User: The target is nucleoid-associated protein Cflav_PD1545: MSSIGKLMKQAARMQQQMEEIQAQLAARTVEATSGGGAVKVVARCDGTLASIKVDPQALNPADAQLVEDMILTATNQALAQAKDISNKEMGKVTSGFNLPGLT

The starting antibody Fv is: VH: QVHLVQSGAEVKKPGASVKVSCKASGYTFSFSVIHWVRQAPGQRLEWMGWIFLDYDLTRYSQKFQDRVTITRDTSASTAYMELSSLRSEDTAVYYCALWNYFTAEGGLAIWGQGTMVTVSS VL: DIVMTQSPDSLAVSLGERATINCKSSQNLFRSRNQRNYLAWYQQKPGQPPKLLFYWASTRASGVPDRFSGSGSGTDFTLTISSLQAEDVAVYYCHQLLRHPQTFGGGTKVEIK

Computed backbone of the complex, before any changes:
Amino acid sequence: MSSIGKLMKQAARMQQQMEEIQAQLAARTVEATSGGGAVKVVARCDGTLASIKVDPQALNPADAQLVEDMILTATNQALAQAKDISNKEMGKVTSGFNLPGLT
Amino acid sequence: QVHLVQSGAEVKKPGASVKVSCKASGYTFSFSVIHWVRQAPGQRLEWMGWIFLDYDLTRYSQKFQDRVTITRDTSASTAYMELSSLRSEDTAVYYCALWNYFTAEGGLAIWGQGTMVTVSS
Amino acid sequence: DIVMTQSPDSLAVSLGERATINCKSSQNLFRSRNQRNYLAWYQQKPGQPPKLLFYWASTRASGVPDRFSGSGSGTDFTLTISSLQAEDVAVYYCHQLLRHPQTFGGGTKVEIK
Repeated sequence: MSSIGKLMKQAARMQQQMEEIQAQLAARTVEATSGGGAVKVVARCDGTLASIKVDPQALNPADAQLVEDMILTATNQALAQAKDISNKEMGKVTSGFNLPGLT
Repeated sequence: QVHLVQSGAEVKKPGASVKVSCKASGYTFSFSVIHWVRQAPGQRLEWMGWIFLDYDLTRYSQKFQDRVTITRDTSASTAYMELSSLRSEDTAVYYCALWNYFTAEGGLAIWGQGTMVTVSS
Repeated sequence: DIVMTQSPDSLAVSLGERATINCKSSQNLFRSRNQRNYLAWYQQKPGQPPKLLFYWASTRASGVPDRFSGSGSGTDFTLTISSLQAEDVAVYYCHQLLRHPQTFGGGTKVEIK
């Protein structure tokens, strides 16, 4: 079997393992807050958002920009945590496959 | 046949950030990996990190980990390298290089043309 | 980090003569699991990106002339140009891909004597 054929078979196995981990990550969540807990964002570790919750008292009718900033902050923090977890979990697959420059 | 085309030269001041793009054309399959490698004038090549184009999986050289962010836009077949808090010693040509199954090689056969980044006061 | 040390830093060789470039790694690059040395060689001319010459230490990349050869294993590797041509004037780099961070040698500049 050629070295190209061996690497393609390894890549197919790696693809399958990555897809399995991606499915597990879609069920895993992280959360972040902003504004002292006035905004809470829950992200899935596949990079999607599960929920955003805003304390009604943070809905000051005089300053929508403040609420928008709190949502943006908590969302970016939740997505950053999700990305870190995804990167660590997906990295377990690449370390097992002897690919040059990827271990 | 795959070609990597990088964004144009940049001149930056110390403390700024730079974002270099690397577009892959003629190849869009899974398990394409873009490596970022820089070369200061007259110096050796220095590996900075890599990203899978189809997965948001990255690895960084520890030297750059606090200042480099490598990202991708899979729909555009494009990788990006952003280096922040620039210093004069970051003056270099920044290359992207591609690895995938079709090359199946123990080295980096496909390189972008390089992007000169100059950091000066 | 795996340190890659090339020698000599600079080499002047007459046209048609042999050029020999050495690369030493601070750690063994041979992985018994797949029986491979995780070492590559590149040629770089001014203003150009590196061009891959050899991977797995001794496997010739596409389009590389027969006068080039790669050899060695473990920690000691050699790139040889059996009969130097004018177009071979370049800087040559070795590169380990076994362990992060990937590292390159300091380069060997080959010139015509």

All structures and binding effects here are computed, not measured.

Take LC R36E+W56M, numbering each chain sequentially, with HC or LC marking antibody residues and unmarked residues belonging to the target. LC R36 has no steady contact, and LC W56 rests on P100. Does this mutant gain or lose affinity?

Model: It gains predicted affinity and becomes the current lead. LC E36 hydrogen-bonds to S3, and LC M56 packs against L7. Engaging this N-terminal helix probably helps, though the two substitutions can't be credited separately.

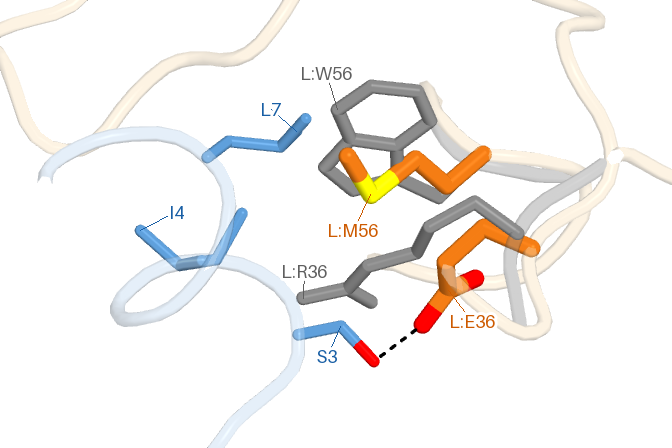
LC W56M and LC R36E near S3, I4 and L7, with old side chains gray, new ones orange and target residues blue. The close-ups each come from a single predicted structure, whose polar contacts are dashed; the text goes by what most predictions agree on, which may be fewer bonds.

User: How does HC D54N + LC N34L stack up against the current lead? HC D54 grazes Q22, and LC N34 hydrogen-bonds to Q10 and the N98 backbone.

Model: Roughly level in the predictions, so the lead stays. HC N54 still grazes Q22, while LC L34 trades its hydrogen bonds for packing on K6 and L7, perhaps an even exchange.

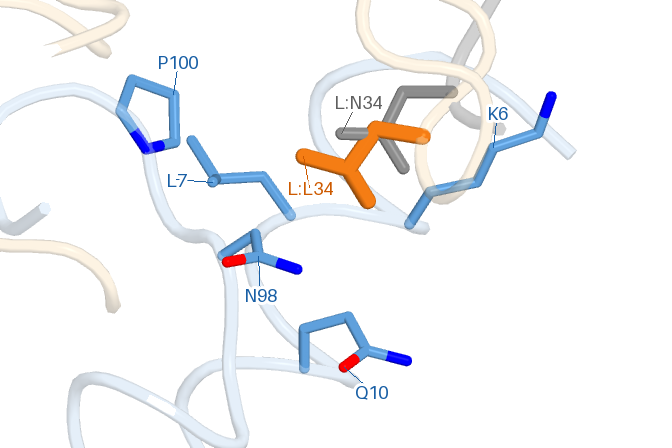
LC N34L beside K6, L7, Q10 and N98.

User: Does HC D54I+Y55V+D56R tend to improve or spoil binding? In this CDR-H2 stretch, HC D54 brushes Q22, HC Y55 covers M18, E19 and Q22 and hydrogen-bonds to E19, and HC D56 hydrogen-bonds to S86.

Model: It is predicted to spoil it badly, with no reliable binding arrangement. Valine may be too short to replace a ring lying along a helix, but the loop also loses two negative charges.

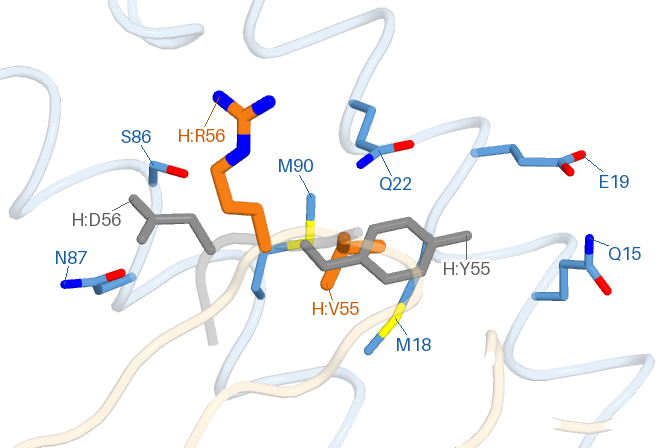
HC Y55V and HC D56R near M18, E19, Q22 and S86.

User: Would HC F31L+Y55S tighten or loosen the grip? HC F31, in CDR-H1, contacts A11, M14, Q15 and M18, just along the helix from HC Y55.

Model: Loosen it greatly, by prediction, and the antibody finds no convincing placement. Removing both rings probably leaves this methionine-rich surface poorly covered.

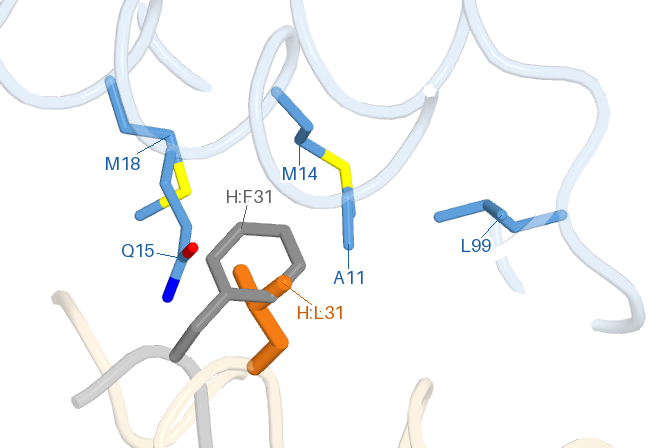
HC F31L facing A11, M14, Q15 and M18.

User: Say what HC D54N+Y55E + LC M56W does to the interaction. The old residues touch Q22, the M18–Q22 patch and L7, respectively.

Model: It sharply loosens the modelled interaction, leaving no trustworthy complex. HC D54N appeared in a neutral mutant and LC W56 was in the start, so suspicion falls on HC E55, which would put an acid beside E19.

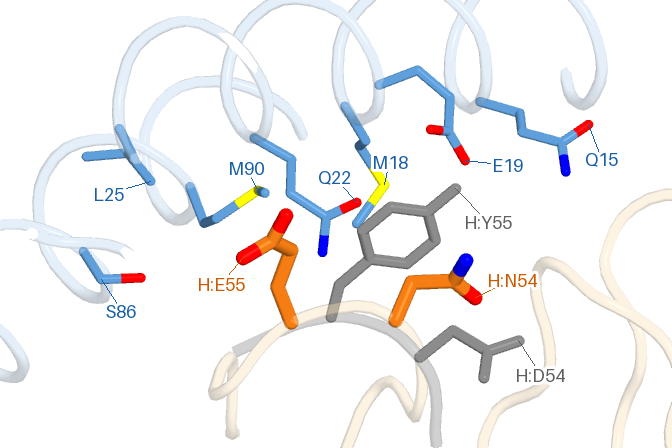
HC Y55E and HC D54N, overlaid on the lead's pose near M18, E19 and Q22.

User: HC D56 hydrogen-bonds to S86, and LC E36 to S3. Does HC D56L + LC E36K gain or lose affinity?

Model: It loses predicted affinity. HC L56 packs on D46 and bonds to S86 through its backbone, but LC K36 makes no lasting contact. Losing the S3 bond is a plausible cause, as is replacing an acid near K83.

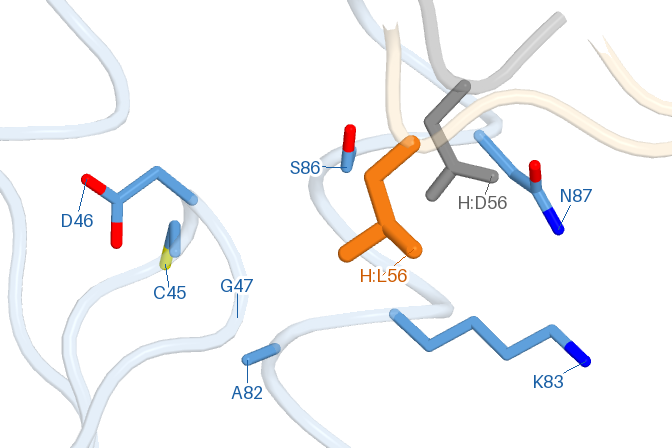
HC D56L near D46, K83 and S86.

User: How does HC Y55F+L57H compare with the current lead? HC Y55 lies on M18, E19 and Q22, bonding to E19, and HC L57 contacts M18 and M90.

Model: It comes out ahead in the predictions and takes the lead. HC F55 keeps the packing and adds M90, so the hydroxyl looks dispensable. HC H57 packs on N87 and M90 and hydrogen-bonds to N87 and T94. A polar ring seems to suit this partly polar helix face.

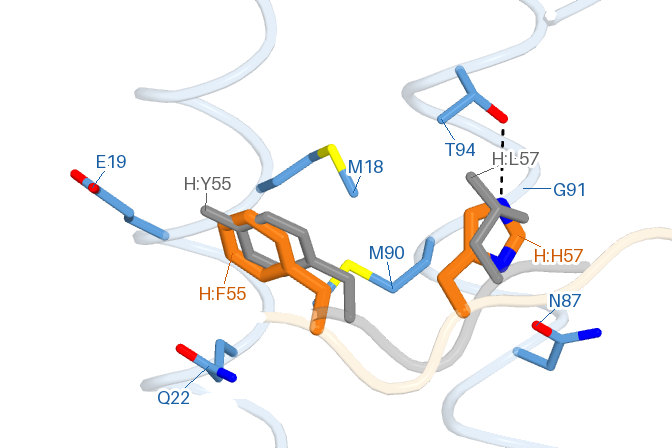
HC Y55F and HC L57H among M18, E19, Q22, N87, M90 and T94.

User: Is HC Y101H + LC L97Y likely to improve or spoil binding? HC Y101, in CDR-H3, contacts L7, A11, L99, P100 and L102 and bonds to the P100 backbone. LC L97 sits against P100 and G101.

Model: It spoils predicted binding severely, and the antibody shifts. LC Y97 keeps its contacts. HC H101 keeps the backbone bond but no longer packs on L7, A11 or P100, suggesting that the larger, greasier tyrosine better bridges the helix and the C-terminal tail.

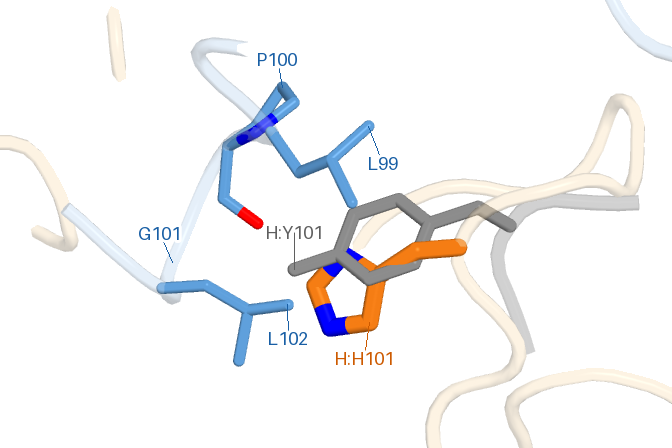
HC Y101H beside L99, P100, G101 and L102.

User: Would HC T58G + LC H100Y tighten or loosen the grip? HC T58 makes a backbone bond to N87, and LC H100 touches L102 and T103.

Model: Loosen it substantially, in the model. LC Y100 bonds to the backbone from G101 to T103, but HC G58 loses N87, and HC H57 loses both hydrogen bonds. Glycine may make CDR-H2 too flexible, or the bulkier tyrosine may displace the target.

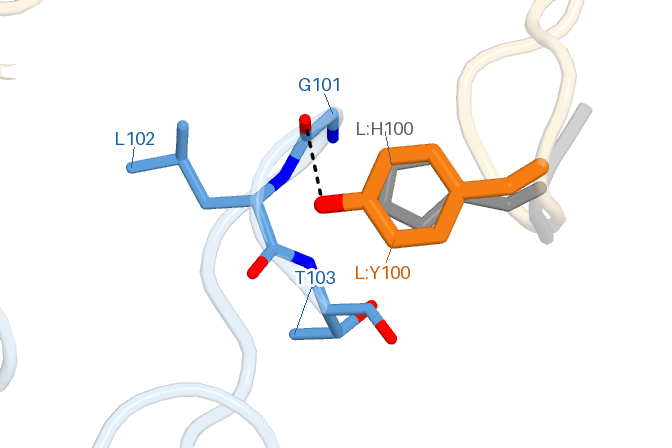
LC H100Y against G101, L102 and T103.

User: Say what HC V33H+D56Q + LC R99N does. HC V33 packs on L102, HC D56 skims K83 and N87, and LC R99 skims T103.

Model: It greatly weakens the predicted interaction, and no dependable placement emerges. Histidine might crowd L102 where a small hydrophobe fits, but the three effects can't be separated.

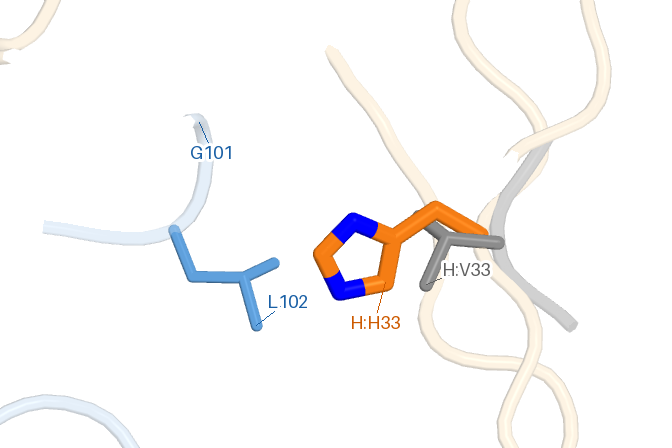
HC V33H, overlaid on the lead's pose near G101 and L102.

User: Does HC F52I + LC R31S+L98F gain or lose affinity? HC F52 contacts M18, T94 and L102, LC R31 leans on N98, and LC L98 makes a backbone bond to T103.

Model: It gains predicted affinity and is the new lead. HC I52 touches only M18, LC S31 hydrogen-bonds to N98, and LC F98 keeps the backbone bond. HC D56 also forms a salt bridge with K83. The smaller isoleucine may let CDR-H2 settle more favorably, though no substitution is isolated.

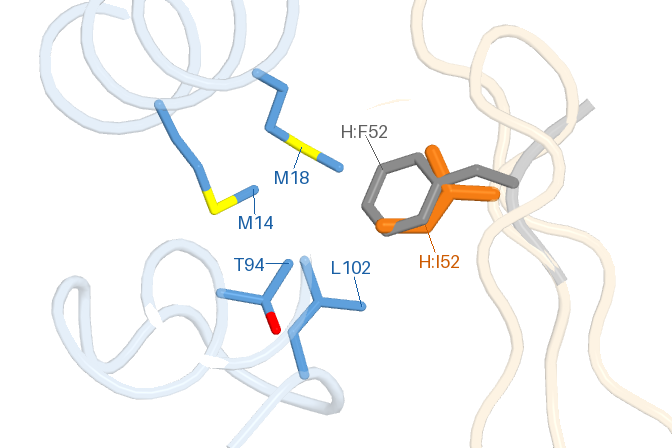
HC F52I near M14, M18, T94 and L102.

User: How does HC T58L + LC E36I stack up? HC T58 now bonds to N87 through both backbone and side chain, and LC E36 still holds S3.

Model: Far behind the current lead in predicted binding, with a shifted pose. HC L58 keeps only the backbone bond, and LC I36 leaves S3 for L7. Neither side chain can hydrogen-bond, which probably weakens two separate anchors.

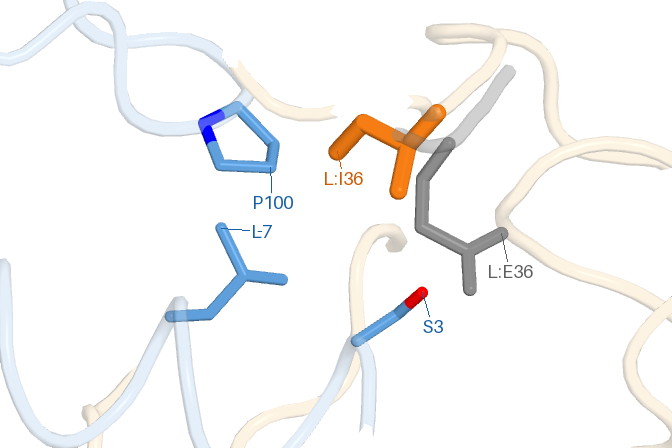
LC E36I near S3, L7 and P100.

User: Does HC H57G + LC R33S+F98Y tend to improve or spoil binding? HC H57 contacts M18, N87 and M90, LC R33 bonds to the G96 and F97 backbone, and LC F98 to T103.

Model: It is expected to spoil it heavily, with no credible docking. Glycine removes the ring between two helices, and serine is probably too short to reach the arginine's partners.

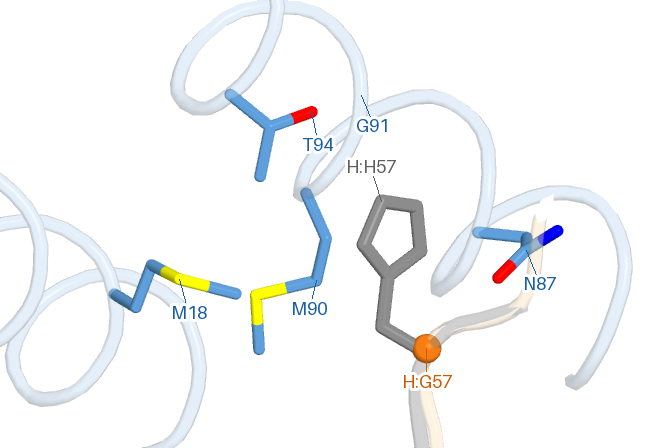
HC H57G, overlaid on the lead's pose near M18, N87 and M90.

User: Would HC F102S+T103H+A104T tighten or loosen the grip? HC F102 lies on A11, A12 and Q15, while the other two just brush M8.

Model: Loosen it drastically, by prediction, and the antibody binds in a different way. HC S102 and HC H103 have no stable partners, and HC T104 meets T33 and G37, outside the original site. Losing the ring over the two alanines is a likely contributor.

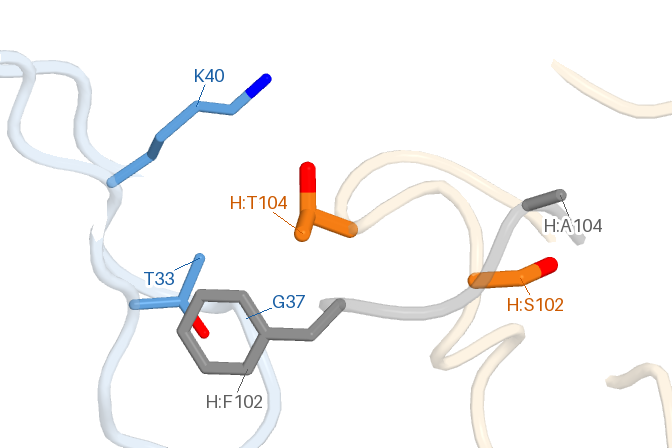
HC A104T and HC F102S in the new pose, with T33, G37 and K40.

User: Say what HC F31L+F55M + LC H100Y does. HC F31 covers A11, M14 and Q15, HC F55 covers Q15, M18, E19, Q22 and M90, and LC H100 only grazes T103.

Model: It loosens the computed interaction enormously, and no clear complex forms. Both replacements for phenylalanine are hydrophobic, hinting that the helix needs flat rings specifically, although LC H100Y also appeared in an earlier poor mutant.

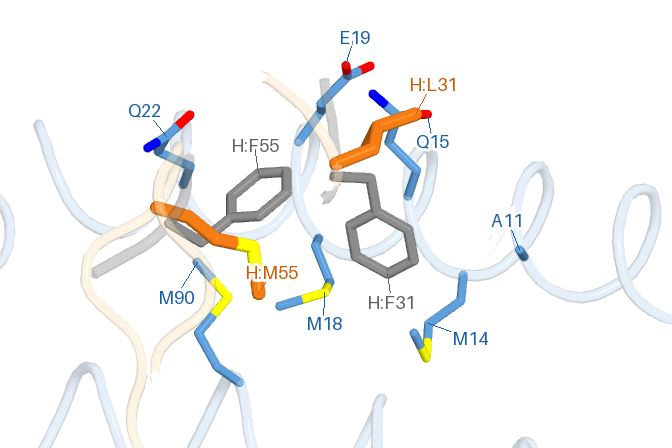
HC F55M and HC F31L, overlaid on the lead's pose along A11, M14, Q15, M18 and Q22.

User: Does HC H57V + LC E36R gain or lose affinity? HC H57 packs on M18 and M90 and bonds to N87, and LC E36 bonds to S3.

Model: It loses a great deal of predicted affinity and has no reliable pose. Valine can't hydrogen-bond to N87, and LC R36 had no steady contact in the start. The start managed with that arginine and HC L57, so valine's short, branched shape may also matter.

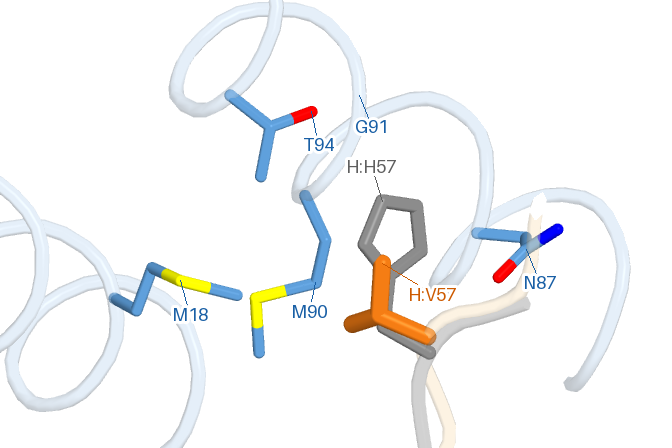
HC H57V, overlaid on the lead's pose near M18, N87 and M90.

User: Which design is best overall, and what does this target want?

Model: The best carries HC F52I+Y55F+L57H and LC R31S+R36E+W56M+L98F, and is predicted to bind far better than the start: VH: QVHLVQSGAEVKKPGASVKVSCKASGYTFSFSVIHWVRQAPGQRLEWMGWIILDFDHTRYSQKFQDRVTITRDTSASTAYMELSSLRSEDTAVYYCALWNYFTAEGGLAIWGQGTMVTVSS VL: DIVMTQSPDSLAVSLGERATINCKSSQNLFSSRNQENYLAWYQQKPGQPPKLLFYMASTRASGVPDRFSGSGSGTDFTLTISSLQAEDVAVYYCHQLFRHPQTFGGGTKVEIK

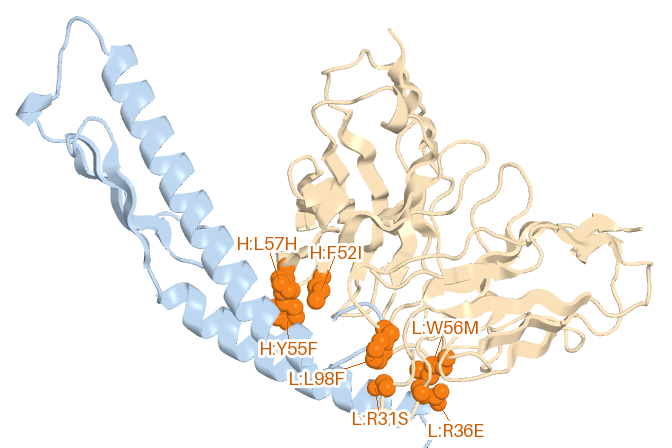
The final complex, with the target pale blue, the antibody pale orange and changed side chains as orange spheres.

The predictions favor aromatic rings at HC 31, 55, 101 and 102 along the helix from A11 to Q22, with HC Y101 also reaching the tail. On the K83–M90 helix they favor HC D56 for the salt bridge, and HC H57 and HC T58 for hydrogen bonds to N87. The N-terminus suits LC E36 at S3 and a flexible hydrophobe, LC M56, at I4 and L7. The tail is held largely through its backbone, by HC W50 and LC R33, Y38, L97 and Q102, while LC S31 bonds to N98.

They disfavor nonaromatic residues at HC 55, shrinking the other rings on that helix, glycine or valine at HC 57, replacing HC T58, and basic or greasy residues at LC 36. Every mutant combines substitutions, so these position-by-position preferences remain inferences.